User: How does a nanobody grip a surface where greasy side chains lie among charged ones? My target is a sulfurtransferase.

Target sequence: MSKSITIEGREIPLDKEGYLRNLDDWSPAVAEYMATSEDIDLTEAHWEVLRLLQDFYRQFELSPAMRPLVKYVGQQLGADKGRSIYLMQLFPPSPARVASKIAGLPKPTNCL

Starting nanobody: QVQLVESGGGLVQPGGSLRLSCAASGFTIKYRGLAWFRQAPGKEREGVSWLDWDGSRATYVDSVKDRFTISRHNANNTVYLQMNMLKPEDTAIYYCAANKWLYFAREESEYDYWGQGTQVTVSS

The two are predicted to dock like this:
């Protein structure tokens, strides 16, 4: 029996790890659900990183691993935010994995 | 159920003003890209105004710049388009639209939620 959740009146299927089965099901309400399941309270700093991940996926059709994510954040938001420790504070314990899940993107390929 | 409903259209004389409202239900407009499009008779639908996902940046097509103002009121879940100094070429059906994604989008194909439209007619 597949997992599902109900968000804004829609039934949304998830895989066993809690990722969206259909990326088009994503919404800000889904992001809040995903963040709560990871014990994260989303702030404006979180949302700006989530936007960058969705923009990255739109351009490259893949979820970034940690090193490309850190680099992209640094390029777009500045060097003080383009750091592993900054992203770890926002999306513990694995920023690339956790942020991609909340952004409604596939699991990053080399993220364990 | 997700719905956008426009209101505030009508007949106005050249140089007049109208304020369009777009009420959203079944979802919140917070953290979404929002836009107004319009379609004049016999023409393709065109973008008019866009508001970024956090409301910090508004952009406009050149023909309405400095005359139209897009805004939103998150507490009322409503998007607005204030239209001043209206011209006959502004005559069109105006549509409210919302993007499900956080990134900026100008193309209508990037917008997932649409209202049914409200008619604006500028005529003497």
């Amino acid at each position: 029996m597949s997992k599902s959740i109900t968000i804004e009146g829609r039934e949304i299927p998830l895989d066993k790890e809690g990722y969206l089965r259909n990326l088009d099901d994503w919404s800000p309400a889904v992001a809040e659900y995903m963040a709560t399941s990871e014990d994260i309270d989303l702030t404006e700093a979180h949302w700006e990183v989530l936007r960058l991940l969705q923009d990255f996926y739109r351009q490259f059709e893949l979820s970034p691993a940690m090193r490309p994510l850190v680099k992209y954040v640094g390029q777009q938001l500045g060097a003080d935010k383009g750091r592993s420790i900054y992203l770890m504070q926002l999306f513990p314990p694995s920023p690339a994995r956790v942020a991609s899940k909340i952004a409604g993107l596939p699991k990053p390929t080399n993220c364990l | 159920q997700v719905q956008l409903v426009e209101s505030g259209g009508g007949l106005v004389q050249p140089g007049g003003s109208l304020r369009l409202s777009c009420a959203a239900s079944g979802f919140t407009i917070k953290y979404r890209g929002l836009a107004w499009f319009r379609q004049a008779p016999g023409k393709e639908r065109e973008g008019v105004s866009w508001l970024d996902w956090d409301g910090s940046r508004a952009t406009y097509v050149d023909s309405v710049k400095d005359r139209f103002t897009i805004s939103r009121h998150n507490a009322n879940n409503t998007v607005y388009l204030q239209m001043n100094m209206l011209k006959p070429e502004d005559t069109a059906i105006y549509y409210c639209a919302a993007n499900k994604w956080l990134y900026f989008a100008r193309e209508e194909s990037e917008y997932d939620y649409w209202g049914q439209g409200t008619q604006v007619t500028v005529s003497s």

Advisor: It has to cover the nonpolar parts of this largely helical site without stripping water from charged groups that then find no partner. All structures and binding outcomes here are computed predictions, with no experimental measurements behind them. Residues are numbered sequentially along each chain, not by an antibody scheme, and each trial is compared with the current lead.

User: Is mutating the binder's leucine 102 to proline harmful or helpful?

Advisor: Very harmful, the prediction suggests. In CDR3, Leu102 nestles against target Trp26, Trp47, Leu50, Arg51 and Gln54, and its backbone hydrogen-bonds to Gln54. The variant has no reliable placement on the target. Proline has less reach, constrains the backbone and lacks an amide hydrogen, any of which could upset this arrangement.

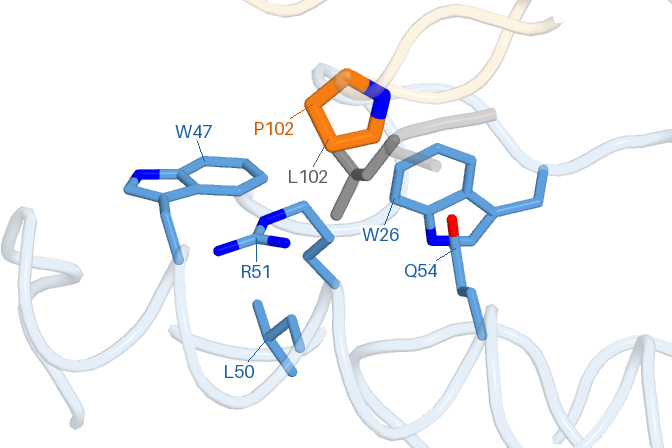
Leucine 102 to proline, overlaid on the earlier pose, with the old side chain gray, the new one orange, and target Trp26, Trp47, Leu50, Arg51 and Gln54 blue. In every panel, a dashed line is a polar contact in that particular model; the text goes by what most predictions agree on, which may be fewer bonds.

User: How does phenylalanine 27 to arginine affect the thermodynamic favourability of binding?

Advisor: Predicted favourability drops sharply. Phe27, in CDR1, only grazes target Glu8, yet the variant finds no convincing binding mode. That contact doesn't explain the loss; perhaps the ring supports the loop's shape.

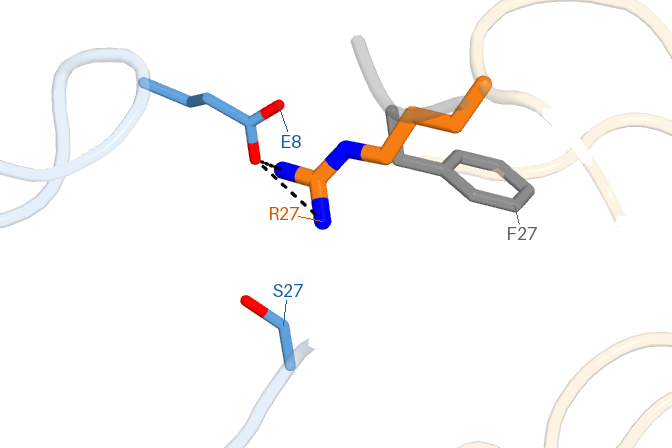
Phenylalanine 27 to arginine, with target Glu8 and Ser27.

User: Do arginine 32 to lysine and tryptophan 101 to leucine together weaken the interaction?

Advisor: Yes, they greatly weaken the modelled interaction. Arg32 in CDR1 rests on target Pro28, while Trp101 in CDR3 covers target Leu23, Asp24, Trp26 and Gln54. With both replaced, the complex is too uncertain to assign contacts, and neither mutation can be singled out.

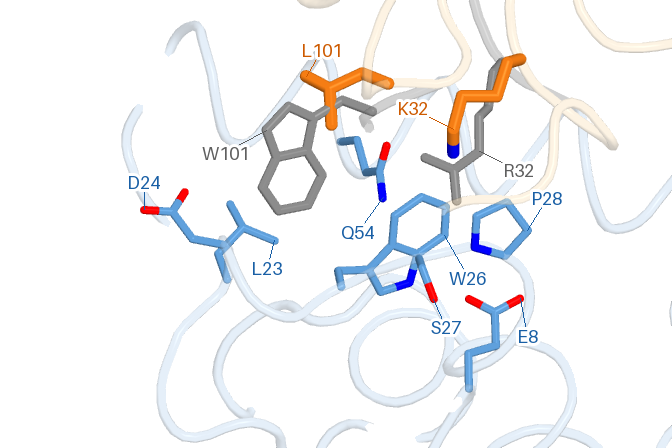
Arginine 32 to lysine and tryptophan 101 to leucine, with target Leu23, Asp24, Trp26, Pro28 and Gln54.

User: Does tryptophan 53 to tyrosine hurt binding?

Advisor: No, it is predicted to help. Trp53, in CDR2, lies against target Trp47, Glu48 and Arg51; tyrosine keeps Trp47 and Arg51. Elsewhere, binder Thr28 gains a backbone hydrogen bond to target Glu8, and binder Lys100 settles against target Asp24. The smaller ring may let the other loops seat better. This variant becomes the current lead.

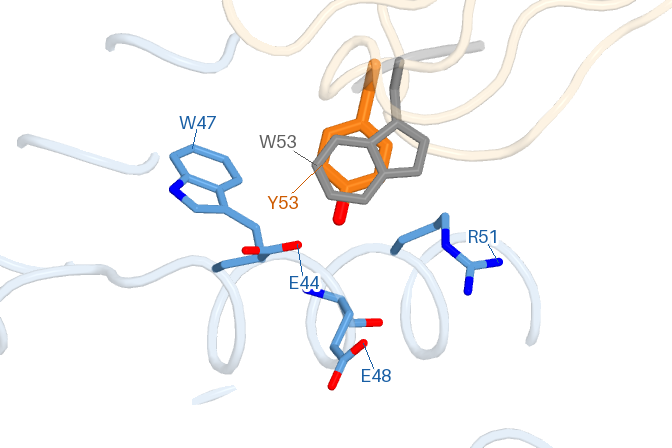
Tryptophan 53 to tyrosine, with target Glu44, Trp47, Glu48 and Arg51.

User: Does arginine 32 to serine make a stronger binder than the current lead, or a weaker one?

Advisor: A weaker one, by prediction. Arginine reaches target Pro28, whereas serine makes no lasting contact, probably because it is too short to meet the proline ring.

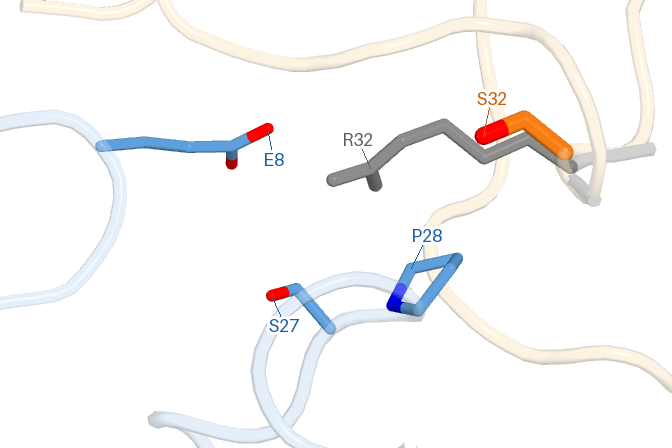
Arginine 32 to serine, with target Glu8, Ser27 and Pro28.

User: Is isoleucine 29 to leucine, together with tyrosine 103 to tryptophan, harmful or helpful?

Advisor: Helpful, according to the prediction. Position 29 in CDR1 has no stable target contact either way. In CDR3, Trp103 keeps tyrosine's contacts with target Gln54 and Arg58 but leaves Asp55. Salt bridges form from binder Asp52 to target Arg51 and from binder Glu110 to target Arg58, while binder Tyr31 loses a hydrogen bond to target Trp47. A broad indole ring generally suits an arginine neighbour, but the credit cannot be divided. Both mutations join the current lead.

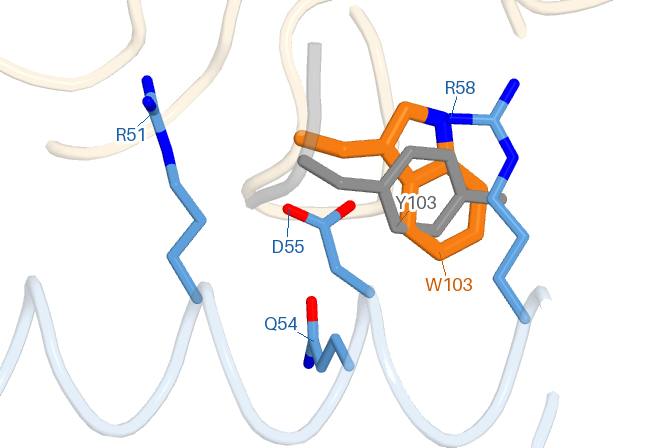
Tyrosine 103 to tryptophan, with target Arg51, Gln54, Asp55 and Arg58.

User: What happens to the favourability of binding with arginine 32 to methionine?

Advisor: It goes up in the model. Methionine preserves the contact with target Pro28. Binder Lys100 gains a hydrogen bond to the backbone of target Trp26 and stops packing against Asp24. Given serine's result, this position seems to need nonpolar reach more than charge. Met32 is carried forward.

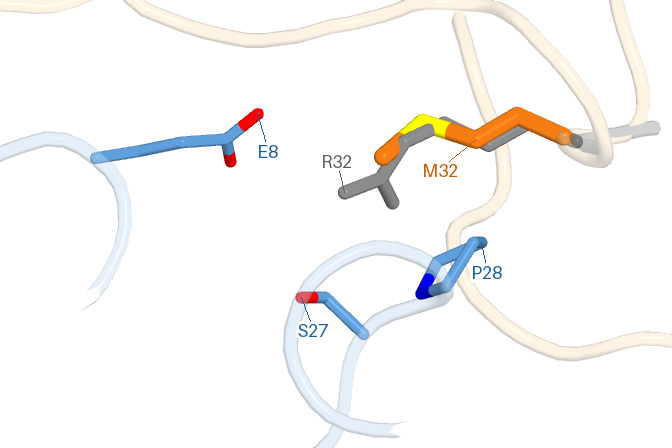
Arginine 32 to methionine, with target Glu8, Ser27 and Pro28.

User: Does tryptophan 101 to leucine, on its own, weaken the interaction?

Advisor: Yes, it weakens the predicted interaction. In the current lead, Trp101 spans target Asp24, Trp26 and Gln54; leucine meets Leu23 and Trp26. Hydrogen bonds from binder Lys100 to target Trp26 and from the binder's Leu102 backbone to target Arg51 also disappear. The large ring may help position its CDR3 neighbours.

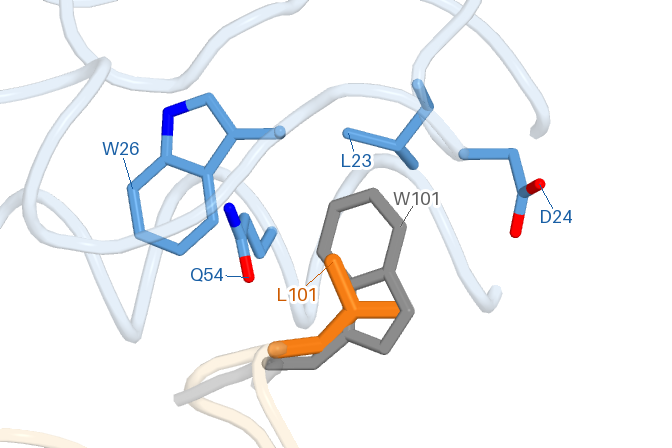
Tryptophan 101 to leucine, with target Leu23, Asp24, Trp26 and Gln54.

User: Do lysine 30 to arginine and leucine 102 to phenylalanine hurt binding?

Advisor: Yes, computed binding suffers badly. Lys30 brushes target Pro28, and arginine brushes Glu44 as well. Phe102 touches the same target residues as leucine but loses the backbone hydrogen bond to Arg51. Binder Asp52 loses its salt bridge and binder Tyr53 leaves target Trp47, although binder Tyr31 gains a hydrogen bond to target Glu44 and binder Trp101 reaches target Leu23. Phenylalanine may be too bulky, but its effect is not isolated.

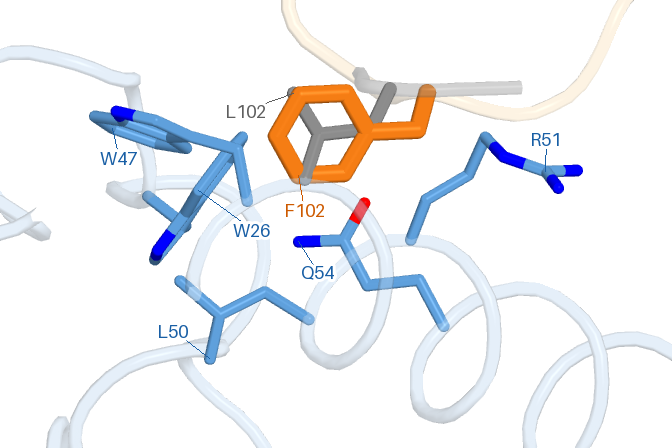
Leucine 102 to phenylalanine, with target Trp26, Trp47, Leu50, Arg51 and Gln54.

User: Which better describes the tyrosine 53 to leucine variant, a stronger binder or a weaker one?

Advisor: A weaker one, as modelled. Tyrosine lies against target Trp47 and Arg51, while leucine only skims Arg51. A flat aromatic face probably suits these planar partners better than a branched chain does.

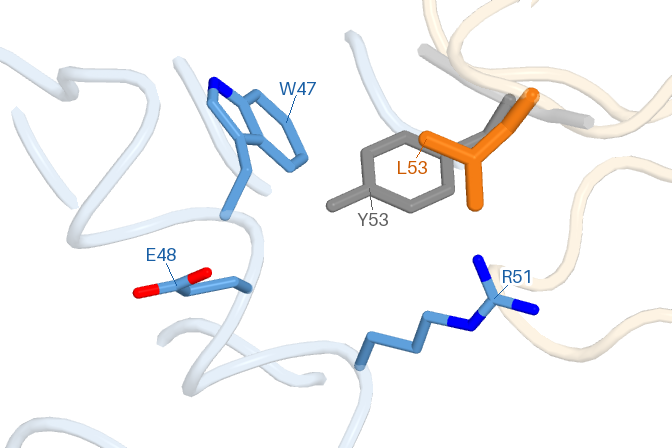
Tyrosine 53 to leucine, with target Trp47, Glu48 and Arg51.

User: Is glycine 26 to alanine in the binder harmful or helpful?

Advisor: Neither, apparently: predicted binding is about the same. Either residue at this CDR1 position makes only glancing contact with target Glu8, so the added methyl seems to have little to do. The current lead keeps glycine.

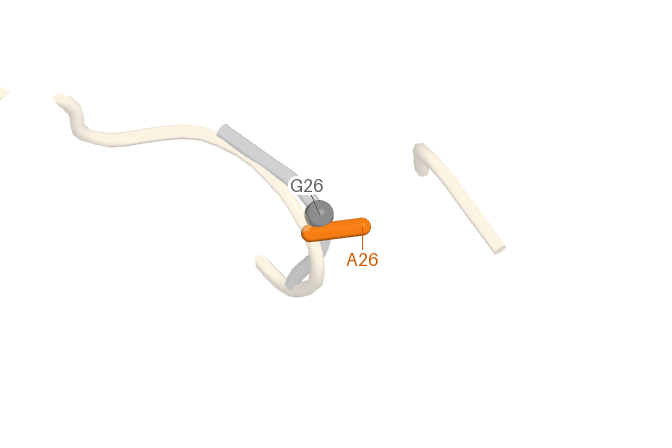
Glycine 26 to alanine, with no target residue close enough to draw.

User: How is the favourability of binding affected by reverting tyrosine 53 to tryptophan?

Advisor: It is predicted to go down. Tryptophan still meets target Trp47 and Arg51, but binder Leu102 loses its backbone hydrogen bond to Arg51. A close approach of like charges, binder Asp54 and target Glu44, also disappears without rescuing the result. As in the earlier swap, the smaller aromatic ring appears to fit better.

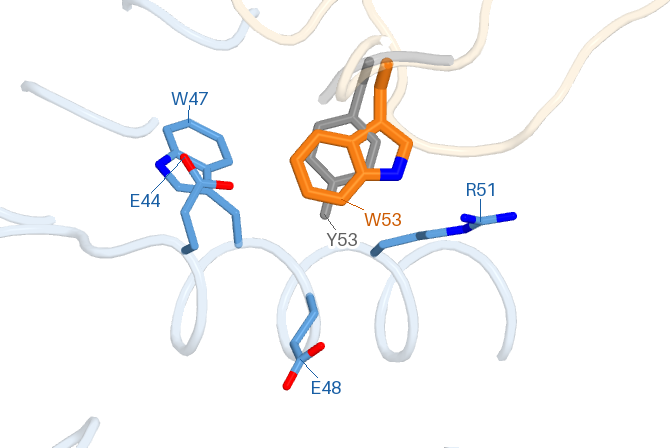
Tyrosine 53 to tryptophan, with target Glu44, Trp47, Glu48 and Arg51.

User: Do aspartate 54 to glycine and leucine 102 to histidine weaken the interaction?

Advisor: Yes, severely, in the prediction. Removing Asp54 from CDR2 might ease repulsion from target Glu44, but no dependable complex emerges. Polar histidine may be a poor substitute for leucine against target Trp26, Trp47 and Leu50, or glycine may loosen its loop; this trial cannot separate them.

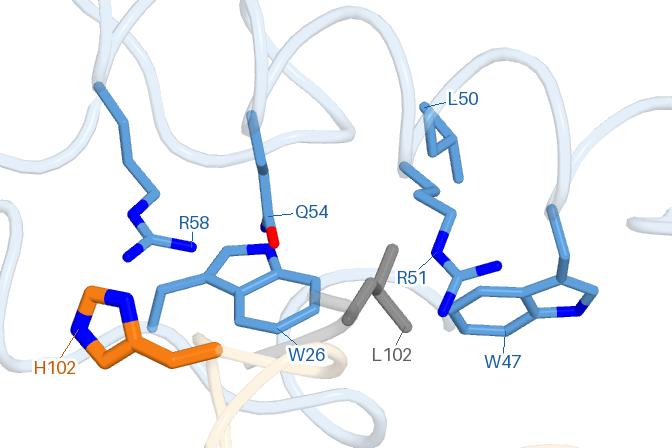
Leucine 102 to histidine, overlaid on the earlier pose, with target Trp26, Trp47, Leu50, Arg51 and Gln54.

User: Does lysine 100 to serine hurt binding?

Advisor: Yes, it is expected to hurt a great deal. Lys100 hydrogen-bonds to the backbones of target Asp24 and Trp26 and leans on Trp26. Serine keeps only the Trp26 hydrogen bond and touches target Ser27, while binder Trp101 trades target Asp24 for Leu23. Lysine's length and charged tip probably let it bridge backbone carbonyls that serine cannot span.

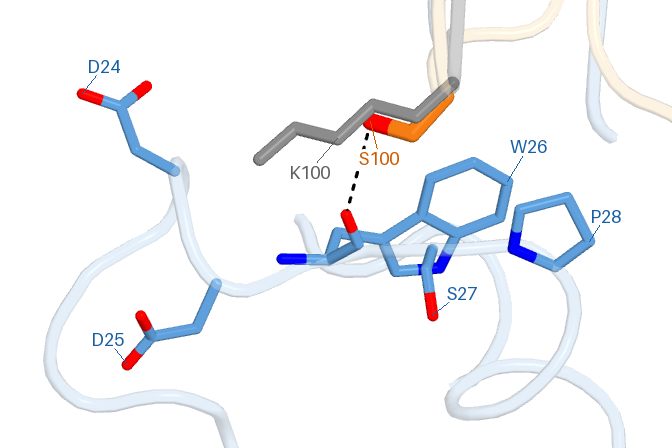
Lysine 100 to serine, with target Asp24, Asp25, Trp26, Ser27 and Pro28.

User: Is the tyrosine 31 to threonine variant a stronger or a weaker binder than the current lead?

Advisor: A far weaker one, by computation. Tyr31 in CDR1 sits against target Pro28 and Trp47, while threonine holds no steady contact. The binder shifts, losing Lys100's packing against target Trp26 and Glu110's salt bridge to target Arg58. The ring may therefore help orient the whole nanobody.

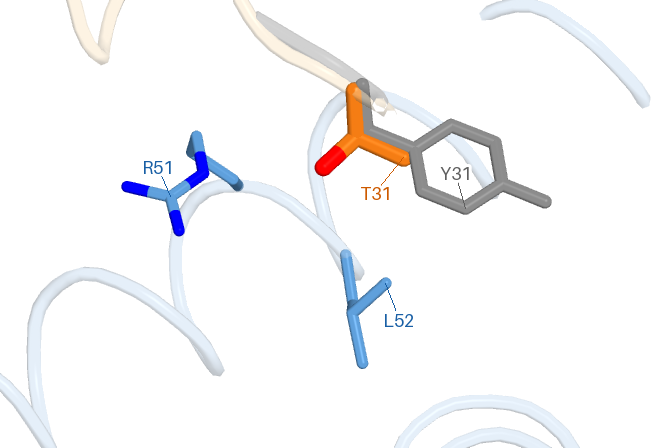
Tyrosine 31 to threonine, with the old binder overlaid on the new pose, and target Arg51 and Leu52.

User: Is the binder's glycine 26 to lysine mutation harmful or helpful?

Advisor: Neither, judging by the prediction. Like glycine, lysine hardly touches target Glu8, and no salt bridge appears despite their opposite charges. The current lead is unchanged.

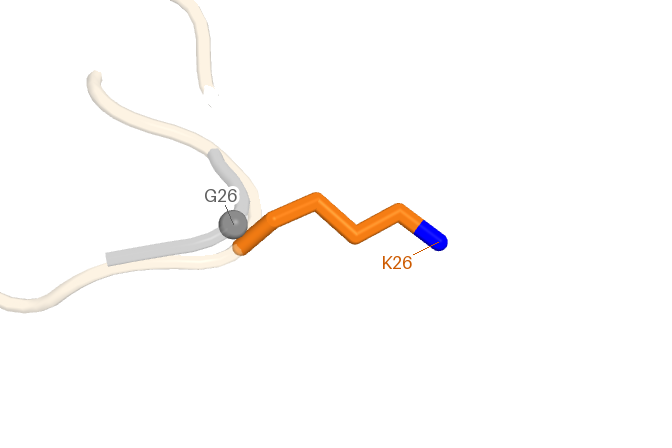
Glycine 26 to lysine, with no target residue near enough to show.

User: How do lysine 30 to phenylalanine and leucine 102 to glutamine affect the favourability of binding?

Advisor: Computed favourability falls steeply. Lys30 only brushes target Pro28, whereas Leu102 occupies the nonpolar patch, and the variant cannot be placed with confidence. Burying glutamine's polar amide is a plausible cost, though Phe30 may contribute.

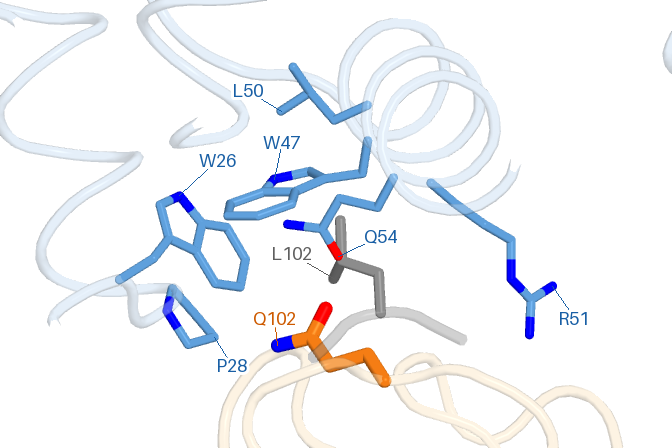
Leucine 102 to glutamine, overlaid on the earlier pose, with target Trp26, Trp47, Leu50, Arg51 and Gln54.

User: Which design comes out best overall?

Advisor: The one combining isoleucine 29 to leucine, arginine 32 to methionine, tryptophan 53 to tyrosine and tyrosine 103 to tryptophan. It is predicted to bind far better than the start, with a confidently modelled interface.

Final sequence: QVQLVESGGGLVQPGGSLRLSCAASGFTLKYMGLAWFRQAPGKEREGVSWLDYDGSRATYVDSVKDRFTISRHNANNTVYLQMNMLKPEDTAIYYCAANKWLWFAREESEYDYWGQGTQVTVSS

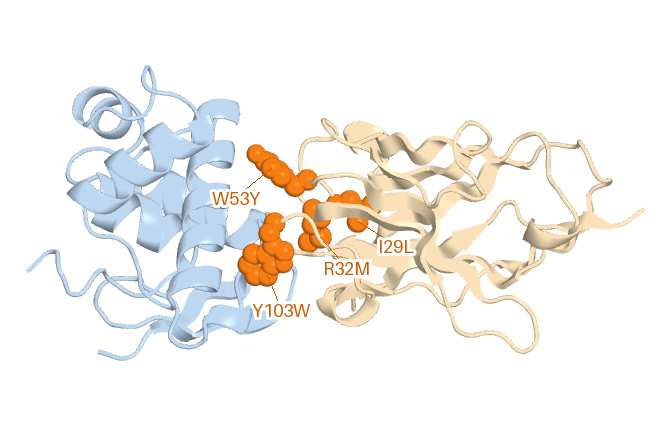
The final complex, with the target pale blue, the binder pale orange and the side chains that differ from the start as orange spheres.

User: What does this target want from a binder?

Advisor: The predictions favour an interface centred on CDR3: long, charged Lys100 reaching the target's Asp24 and Trp26 backbone, broad Trp101 beside it, and Leu102 against target Trp26, Trp47 and Leu50. In the other loops, they favour aromatic Tyr31 on target Pro28 and Trp47, long nonpolar Met32 on Pro28, and mid-sized aromatic Tyr53 on Trp47 and Arg51. Binder Asp52 and Glu110 pair with target Arg51 and Arg58, respectively. Binder Trp103 also meets Arg58, though its benefit is seen only together with Leu29.

They disfavour the smaller replacements tried at binder positions 31, 32, 100 and 101, leucine or tryptophan at 53, arginine at 27 and proline at 102. Bulkier or polar residues at 102 also look risky, although each comes with a second mutation. Binder position 26 accepts alanine or lysine, with no predicted gain from either.